User: The target sequence is MKIIAVCGMGIGTSVLLKMNAEKVLETLGVSAEVQAADISKAKVDGPSADIILTTPELVYQLEKMPGKIVAIDHVFDLVEIREKLSAALS
My starting nanobody is QVQLVESGGGLVQAGDSLRLSCAASGRTSSVLAYAWFRQAPGKEREFVAAITSSRGSTYYADSVRGRFTISKDNAKNTVNLRMNSLKSEDTAIYYCAASITLPLRELNRANFYDYWGQGTQVTVSS

Co-folded model of the target and the binder:
């Protein structure tokens, strides 16, 4: 399973989203490759991803991707990330 | 959690118009798409229309295109379905649905919607 984390605040925040997604996936017992990306790389790599974790302002640019799109309002909120990742994985 | 409550159903004559409303509450900022589905007695639920939260793009089943209009009122947090030129075939329970995920290709599939309302009955007599 491949997941792309992309935040509109730049690559540093995308890495934070990736790290928090990895923490959540560990607690869920799910094995996945999480890749942090900026929007340009997410557009190139997005077609190969099962899930794209993004932020609300980027959804429009990614909504035609074949995988699941999930918008995270607060990238450091592990409760939010867990709830939304769980929905996407079910 | 997202709660959805439909209203506006009723008995109307063929050719009439009717407006359905879906009030959304809870964590609605997480919703990426809203939809209306309908179910007639003895039939499977069928897709009617969908609207995206991002830019309000709309999608319609062929059977309702040109007659029904889906819209979203962000101030009231409601999703509306205006139904014009109603036919007896439109008789069904109408359900509001919400999804916290995409893709767009799945907007017409009931299985991709995470939250559902209780439904409202629309009956069209000839």
């Amino acid at each position: 399973m491949k997941i792309i984390a992309v935040c509109g605040m730049g690559i540093g925040t995308s890495v934070l989203l990736k790290m928090n997604a990895e923490k959540v996936l560990e607690t869920l017992g799910v094995s996945a490759e999480v890749q942090a990306a900026d929007i340009s790389k997410a557009k190139v790599d997005g077609p190969s991803a099962d899930i794209i974790l993004t932020t609300p302002e980027l959804v429009y640019q990614l909504e035609k991707m074949p995988g699941k799109i999930v918008a995270i309002d607060h990238v450091f909120d592990l409760v939010e990330i867990r709830e939304k990742l769980s929905a996407a994985l079910s | 959690q997202v709660q959805l409550v439909e209203s506006g159903g009723g008995l109307v004559q063929a050719g009439d118009s009717l407006r359905l409303s879906c009030a959304a509450s809870g964590r609605t900022s997480s919703v990426l798409a809203y939809a209306w589905f309908r179910q007639a007695p003895g039939k499977e639920r069928e897709f009617v229309a969908a609207i995206t939260s991002s830019r309000g793009s709309t999608y319609y089943a062929d059977s309702v295109r040109g007659r029904f209009t889906i819209s979203k009122d962000n101030a009231k947090n409601t999703v509306n379905l205006r139904m014009n030129s109603l036919k007896s075939e439109d008789t069904a329970i109408y359900y509001c649905a919400a999804s916290i995920t995409l893709p767009l290709r799945e907007l017409n599939r009931a299985n991709f919607y995470d939250y559902w309302g209780q439904g409202t009955q629309v009956t069209v007599s000839s």
Where do they meet?

Reply: The target is subunit IIB of a PTS sugar transporter from Actinomycetota. The site spans its helix around Tyr60 and Glu63, the loop and strand from Lys64 to Asp73, and the helix from Glu83 to Ala88. Numbering is sequential along each chain, with no antibody scheme. Every structure and outcome here is computed, not measured.

User: Does glutamine in place of the binder's Ser30 compromise recognition of the target?

Reply: Yes, predicted recognition is severely compromised. Ser30, in CDR1, hydrogen-bonds to the target's Lys84. Glutamine could do that too, but it is longer, and the mutant finds no reliable binding position.

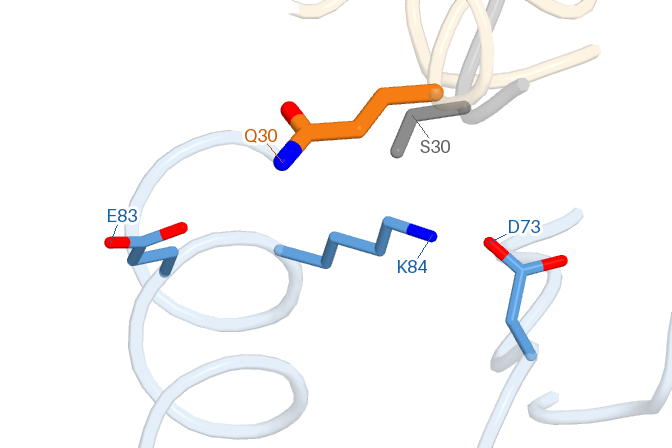
Glutamine in place of Ser30 near target Asp73, Glu83 and Lys84, with the old side chain gray, the new orange and target residues blue. Each close-up shows one of several predicted models, with close polar atoms joined by dashes; the discussion ignores those that don't recur across predictions.

User: Does arginine in place of Ser30 undermine what the incumbent, the best design so far, does well?

Reply: Yes, badly, in the prediction. Again no credible complex forms. Arginine would bring positive charge near the target's Lys84, but since neutral glutamine also fails, size is the likelier problem.

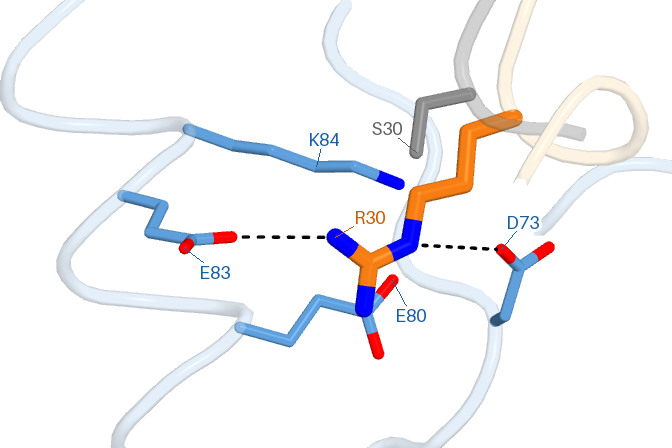
Arginine in place of Ser30, near target Asp73, Glu80, Glu83 and Lys84.

User: Would a mutant with isoleucine in place of Leu32 lose grip?

Reply: Yes, its predicted grip loosens greatly. Leu32, in CDR1, only grazes the target's Val59, Ile69 and Ala71, yet the mutant cannot be placed with confidence. Such light contacts don't explain this, though branching nearer the backbone may disturb the loop.

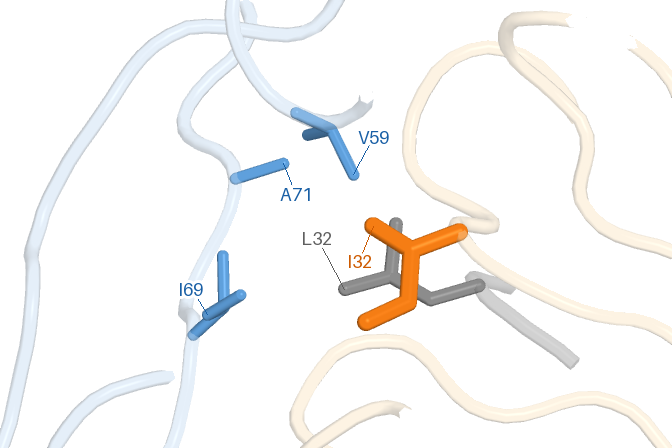
Isoleucine in place of Leu32, near target Val59, Ile69 and Ala71.

User: With lysine in place of Arg55 and phenylalanine in place of Leu102, does the mutant bind more tightly than the incumbent?

Reply: No, it is predicted to bind far less tightly. Arg55, in CDR2, rests on the target's Tyr60. Leu102, in CDR3, lies against the target's Glu63 and Ile69, pairing backbones with the latter. The mutant has no dependable arrangement, and either replacement could be responsible.

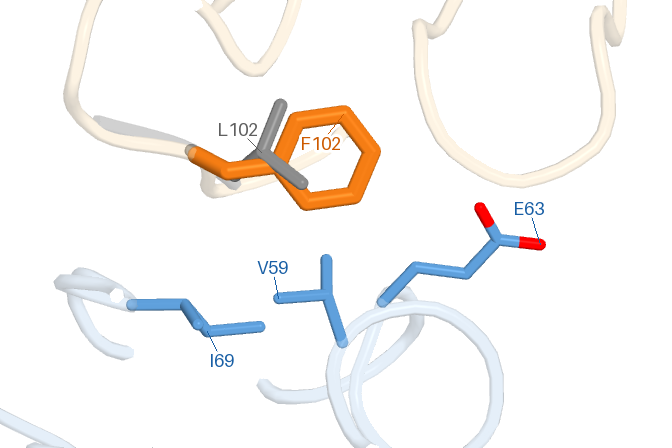
Phenylalanine in place of Leu102, near target Val59, Glu63 and Ile69.

User: What does alanine in place of Ser54 do to binding?

Reply: It strengthens predicted binding greatly, and this mutant becomes the incumbent. Ser54, in CDR2, touches the target's Tyr60 and hydrogen-bonds to its Glu63. Alanine gives up that bond and nestles against both Val59 and Tyr60, a patch that plausibly prefers a methyl group. Meanwhile the binder's Thr52 takes over bonding to Glu63, and its Leu32 settles onto the target's Ile69.

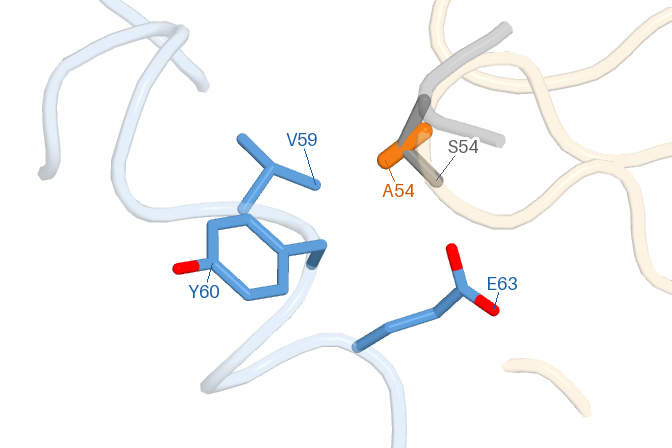
Alanine in place of Ser54, near target Val59, Tyr60 and Glu63.

User: Is a mutant with histidine in place of Ser29 worth synthesizing for tighter binding?

Reply: No, it is expected to bind worse. At this CDR1 position, histidine keeps serine's hydrogen bond to the target's Asp73 and adds packing against it, so the contacts don't account for the decline.

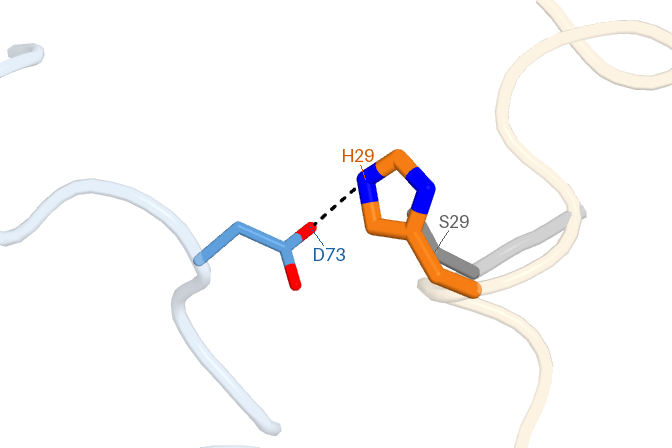
Histidine in place of Ser29, beside target Asp73.

User: Does asparagine in place of Pro103 compromise recognition?

Reply: No, predicted recognition improves, making this the incumbent. Pro103, in CDR3, lies against the target's Pro66, Gly67 and Lys68, which asparagine only brushes. The binder's Leu32 gains contact with the target's Ala71, and its Ser57 bonds to Glu63, while Thr101 loses the target's Val70 and Arg105 its bond to Pro66. Removing proline's constraint may let the binder reseat.

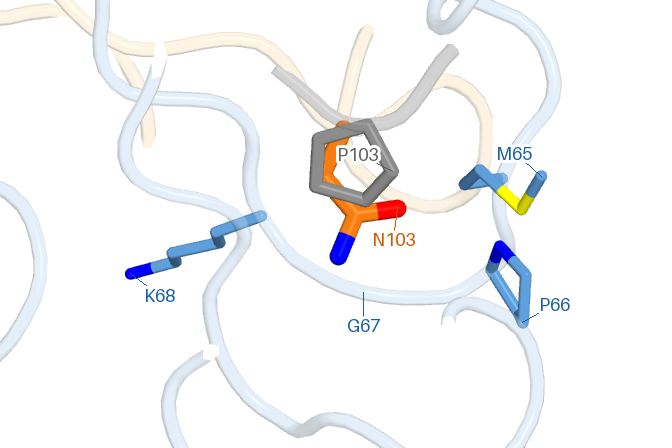
Asparagine in place of Pro103, near target Pro66, Gly67 and Lys68.

User: Does methionine in place of Leu102 undermine the incumbent?

Reply: Yes, predicted binding falls. Methionine keeps leucine's contacts with the target's Glu63 and Ile69, but its surroundings shift. The binder's Arg55 trades its backbone bond to Glu63 for a salt bridge, Asn103 bonds to the target's Pro66, and Thr52 loses Glu63 altogether. Leucine's shape may better support that network.

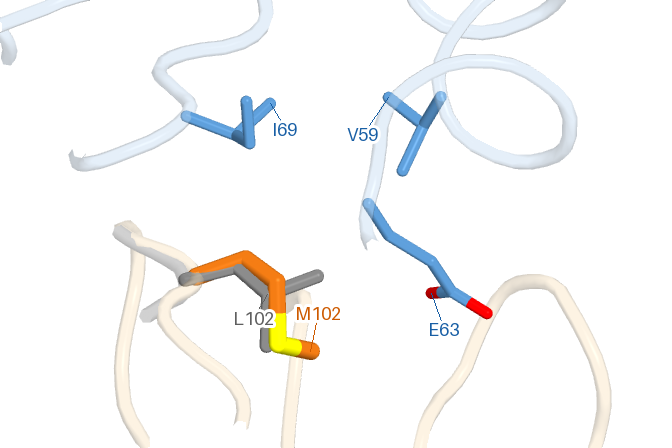
Methionine in place of Leu102, near target Val59, Glu63 and Ile69.

User: On the present incumbent, would histidine in place of Ser29 loosen the grip?

Reply: No, the predicted grip stays about the same, and the incumbent stands. Serine now scarcely reaches the target's Asp73, and histidine restores the hydrogen bond without evident benefit. The same replacement hurt earlier, so its effect seems to depend on the surrounding design.

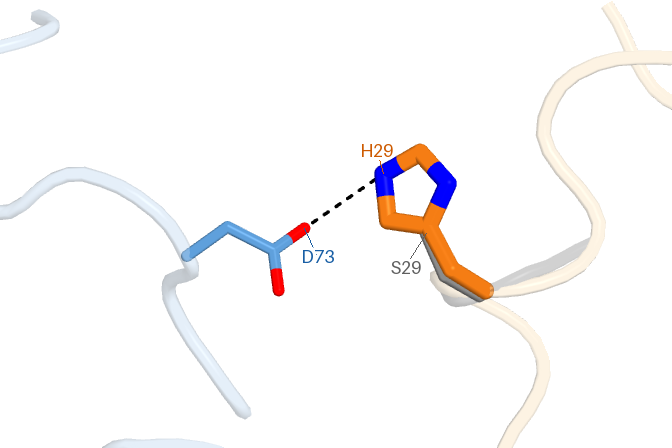
Histidine in place of Ser29, with target Asp73.

User: Does phenylalanine in place of Leu32 give tighter binding than the incumbent's?

Reply: No, predicted binding is far weaker. Leucine now sits against the target's Ile69 and Ala71, whereas the mutant has no convincing fit. With isoleucine also failing, this spot appears to need leucine's shape as well as its hydrophobicity.

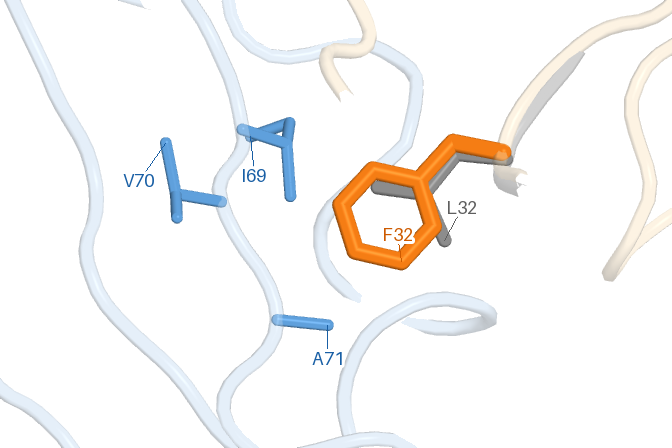
Phenylalanine in place of Leu32, overlaid on the incumbent's pose near target Ile69, Val70 and Ala71.

User: What does leucine in place of Glu106 do to binding?

Reply: Nothing notable; predicted binding holds steady, and Glu106 stays. Either side chain at this CDR3 position just skims the target's Lys68, so the charge probably contributes little. A new bond from the binder's Asn103 to the target's Pro66 backbone brings no evident gain.

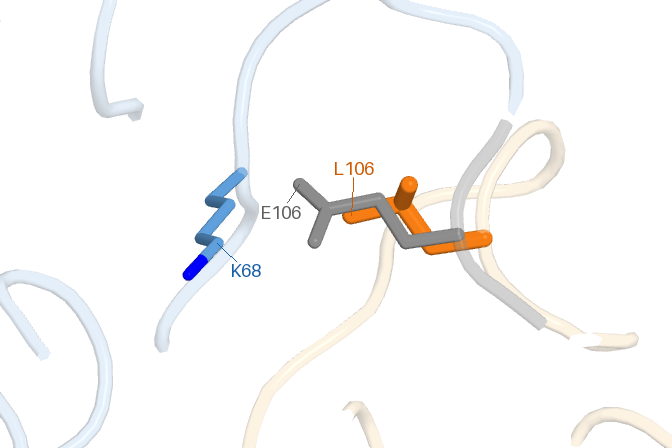
Leucine in place of Glu106, near target Lys68.

User: Is phenylalanine in place of Arg55 worth synthesizing?

Reply: No, it is predicted to bind much worse. Arg55 lies along the target's Tyr60 and Glu63, hydrogen-bonding to Tyr60's backbone and making a backbone bond with Glu63. Phenylalanine retains only the packing on Glu63. Those losses apparently outweigh removing a positive charge near the target's Lys64.

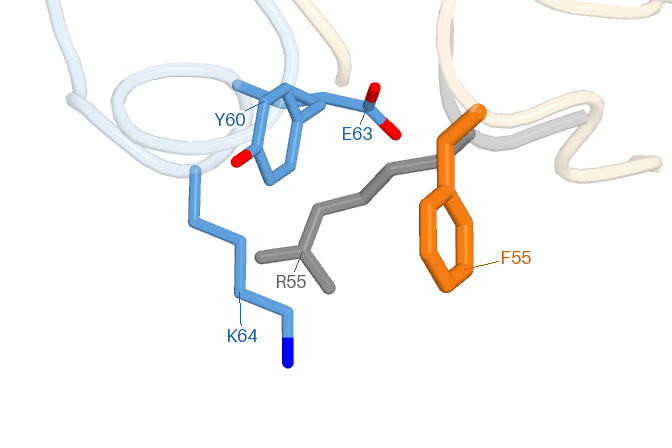
Phenylalanine in place of Arg55, near target Tyr60, Glu63 and Lys64.

User: Do isoleucine in place of Leu104 and glutamate in place of Tyr115 compromise recognition?

Reply: No, predicted recognition is essentially unaffected, and neither is kept. In CDR3, isoleucine covers the target's Glu63 and Lys64 as leucine does, while glutamate drops tyrosine's faint contact with its Glu83. The binder's Asn103 gains the Pro66 bond, but Ser30 lets go of the target's Lys84, and Thr101 of its Ala87.

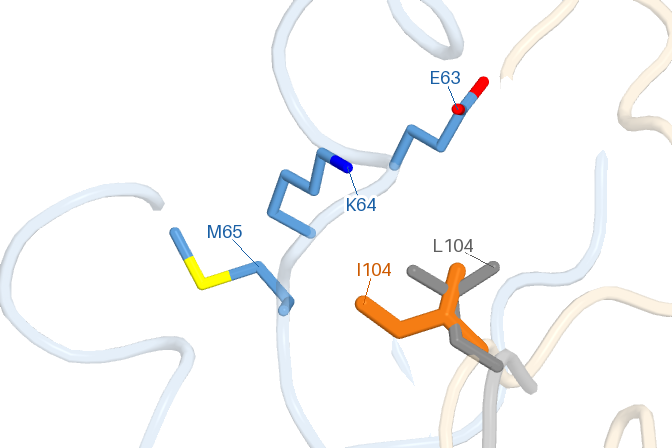
Isoleucine in place of Leu104, near target Glu63, Lys64 and Met65.

User: Does leucine in place of Arg55 undermine the incumbent?

Reply: Yes, modelled binding weakens, though less than with phenylalanine. Leucine preserves the packing on the target's Tyr60 and Glu63 and the backbone bond with Glu63, but loses the bond to Tyr60's backbone. That suggests both arginine's hydrocarbon stem and its polar tip matter.

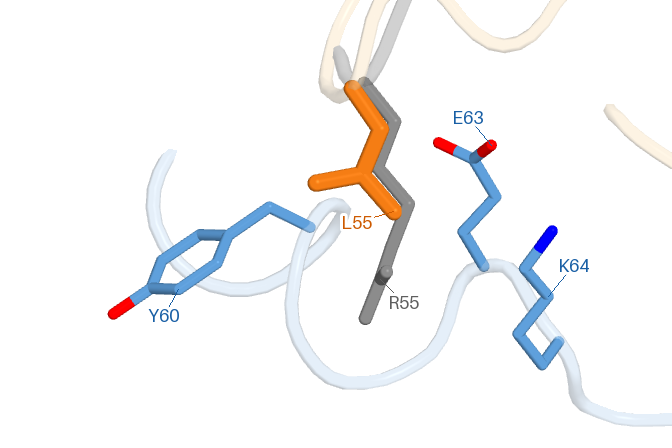
Leucine in place of Arg55, near target Tyr60, Glu63 and Lys64.

User: Would a mutant with threonine in place of Ser57 lose grip?

Reply: No, its expected grip is about the same, so serine stays. Both offer a hydroxyl from CDR2 to the target's Glu63, and the extra methyl seems immaterial.

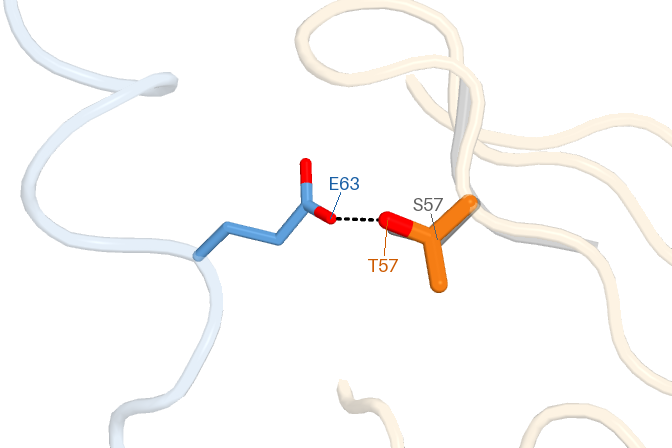
Threonine in place of Ser57, beside target Glu63.

User: Does threonine in place of Ile100 give tighter binding than the incumbent's?

Reply: No, predicted binding is much looser. Ile100, in CDR3, presses against the target's Lys84 and Ala87. Threonine merely grazes Ile69, Val70, Ala71 and Ala87, and the binder's Thr101 loses Ala87 too. A smaller, more polar side chain probably leaves this helix poorly covered.

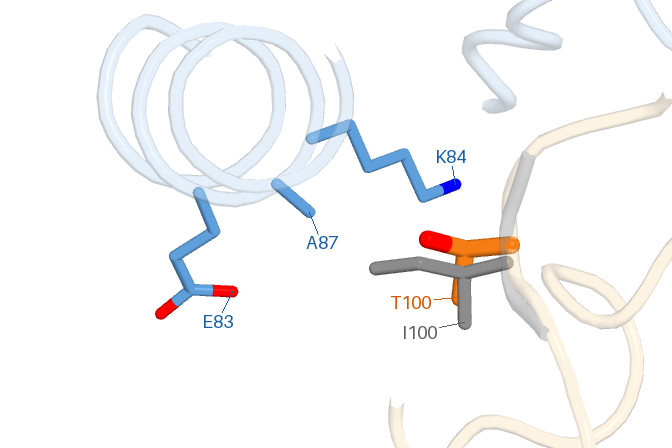
Threonine in place of Ile100, near target Glu83, Lys84 and Ala87.

User: What do asparagine in place of Arg55 and glutamate in place of Leu102 do to binding?

Reply: They weaken predicted binding sharply. Asparagine keeps only the packing on the target's Tyr60. Glutamate retains the backbone pairing with its Ile69 but loses the packing there, and puts negative charge beside its Glu63. The binder's Thr52 and Ser57 both release Glu63, although Asn103 gains the Pro66 bond. Repulsion is plausible, but the two replacements cannot be separated.

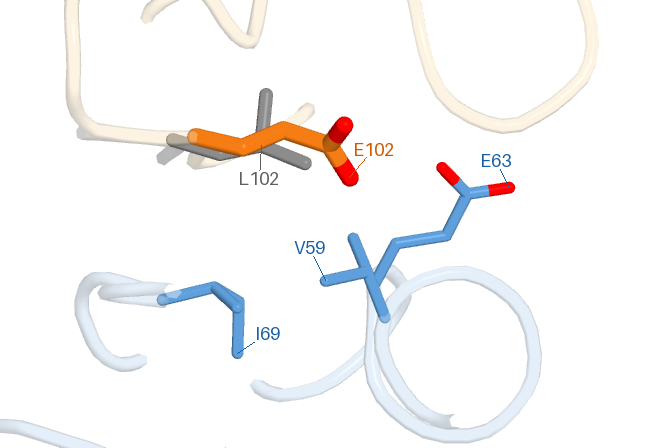
Glutamate in place of Leu102, near target Val59, Glu63 and Ile69.

User: Is lysine in place of Arg27 worth synthesizing?

Reply: Probably not; predicted binding looks unchanged, and arginine stays. Arg27, in CDR1, forms a salt bridge with the target's Glu83, which lysine hardly reaches. The bridge therefore seems dispensable.

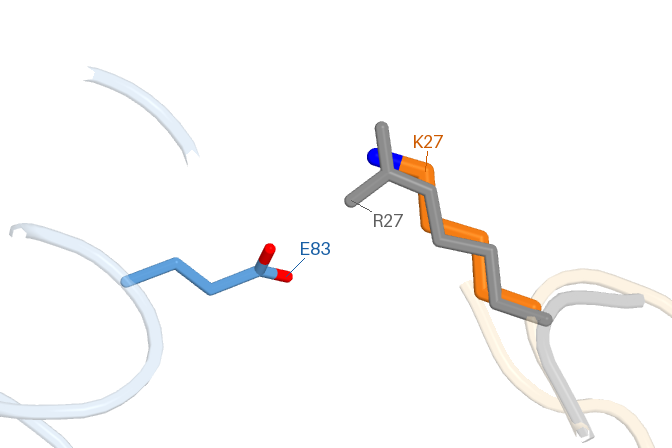
Lysine in place of Arg27, near target Glu83.

User: Do histidine in place of Ser29 and histidine in place of Asn103 compromise recognition?

Reply: No, predicted recognition improves, and both are kept. His29 hydrogen-bonds to the target's Asp73. Where asparagine made glancing contact, His103 bonds to the target's Pro66 backbone and lies against Gly67 and Lys68. The binder's Arg55 also gains packing on the target's Lys64. His29 alone made no difference on this background, which points to His103, though the two may work together.

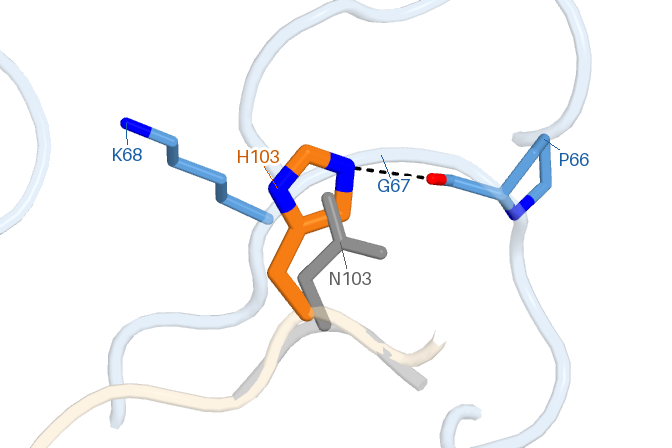
Histidine in place of Asn103, near target Pro66, Gly67 and Lys68.

User: Which design comes out best?

Reply: That double mutant, which is predicted to bind far better than the start. It carries histidine in place of Ser29, alanine in place of Ser54 and histidine in place of Pro103.

Its sequence is QVQLVESGGGLVQAGDSLRLSCAASGRTHSVLAYAWFRQAPGKEREFVAAITSARGSTYYADSVRGRFTISKDNAKNTVNLRMNSLKSEDTAIYYCAASITLHLRELNRANFYDYWGQGTQVTVSS

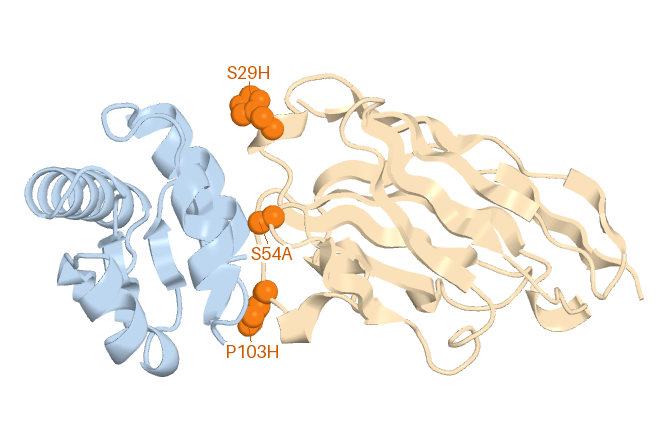
The whole final complex, target pale blue and binder pale orange, with side chains that differ from the start as orange spheres.

User: What does this target want from a binder?

Reply: The predictions favor a binder that surrounds the target's Glu63, with hydroxyls at binder positions 52 and 57, arginine at 55 and leucine at 102, whose backbone also pairs with the target's Ile69. They favor small, nonpolar alanine at 54 against the target's Val59 and Tyr60, leucine at 32 by its Ala71, and hydrophobic isoleucine at 100 on its Ala87. At 103, histidine appears to suit the target's Pro66 to Lys68, offering both packing and a hydrogen bond.

Binder positions 27, 57, 104, 106 and 115 tolerate the replacements tried, without predicted gain. The predictions disfavor long side chains at 30, isoleucine or phenylalanine at 32, purely hydrophobic residues at 55, threonine at 100, methionine at 102 and, less certainly, negative charge beside the target's Glu63.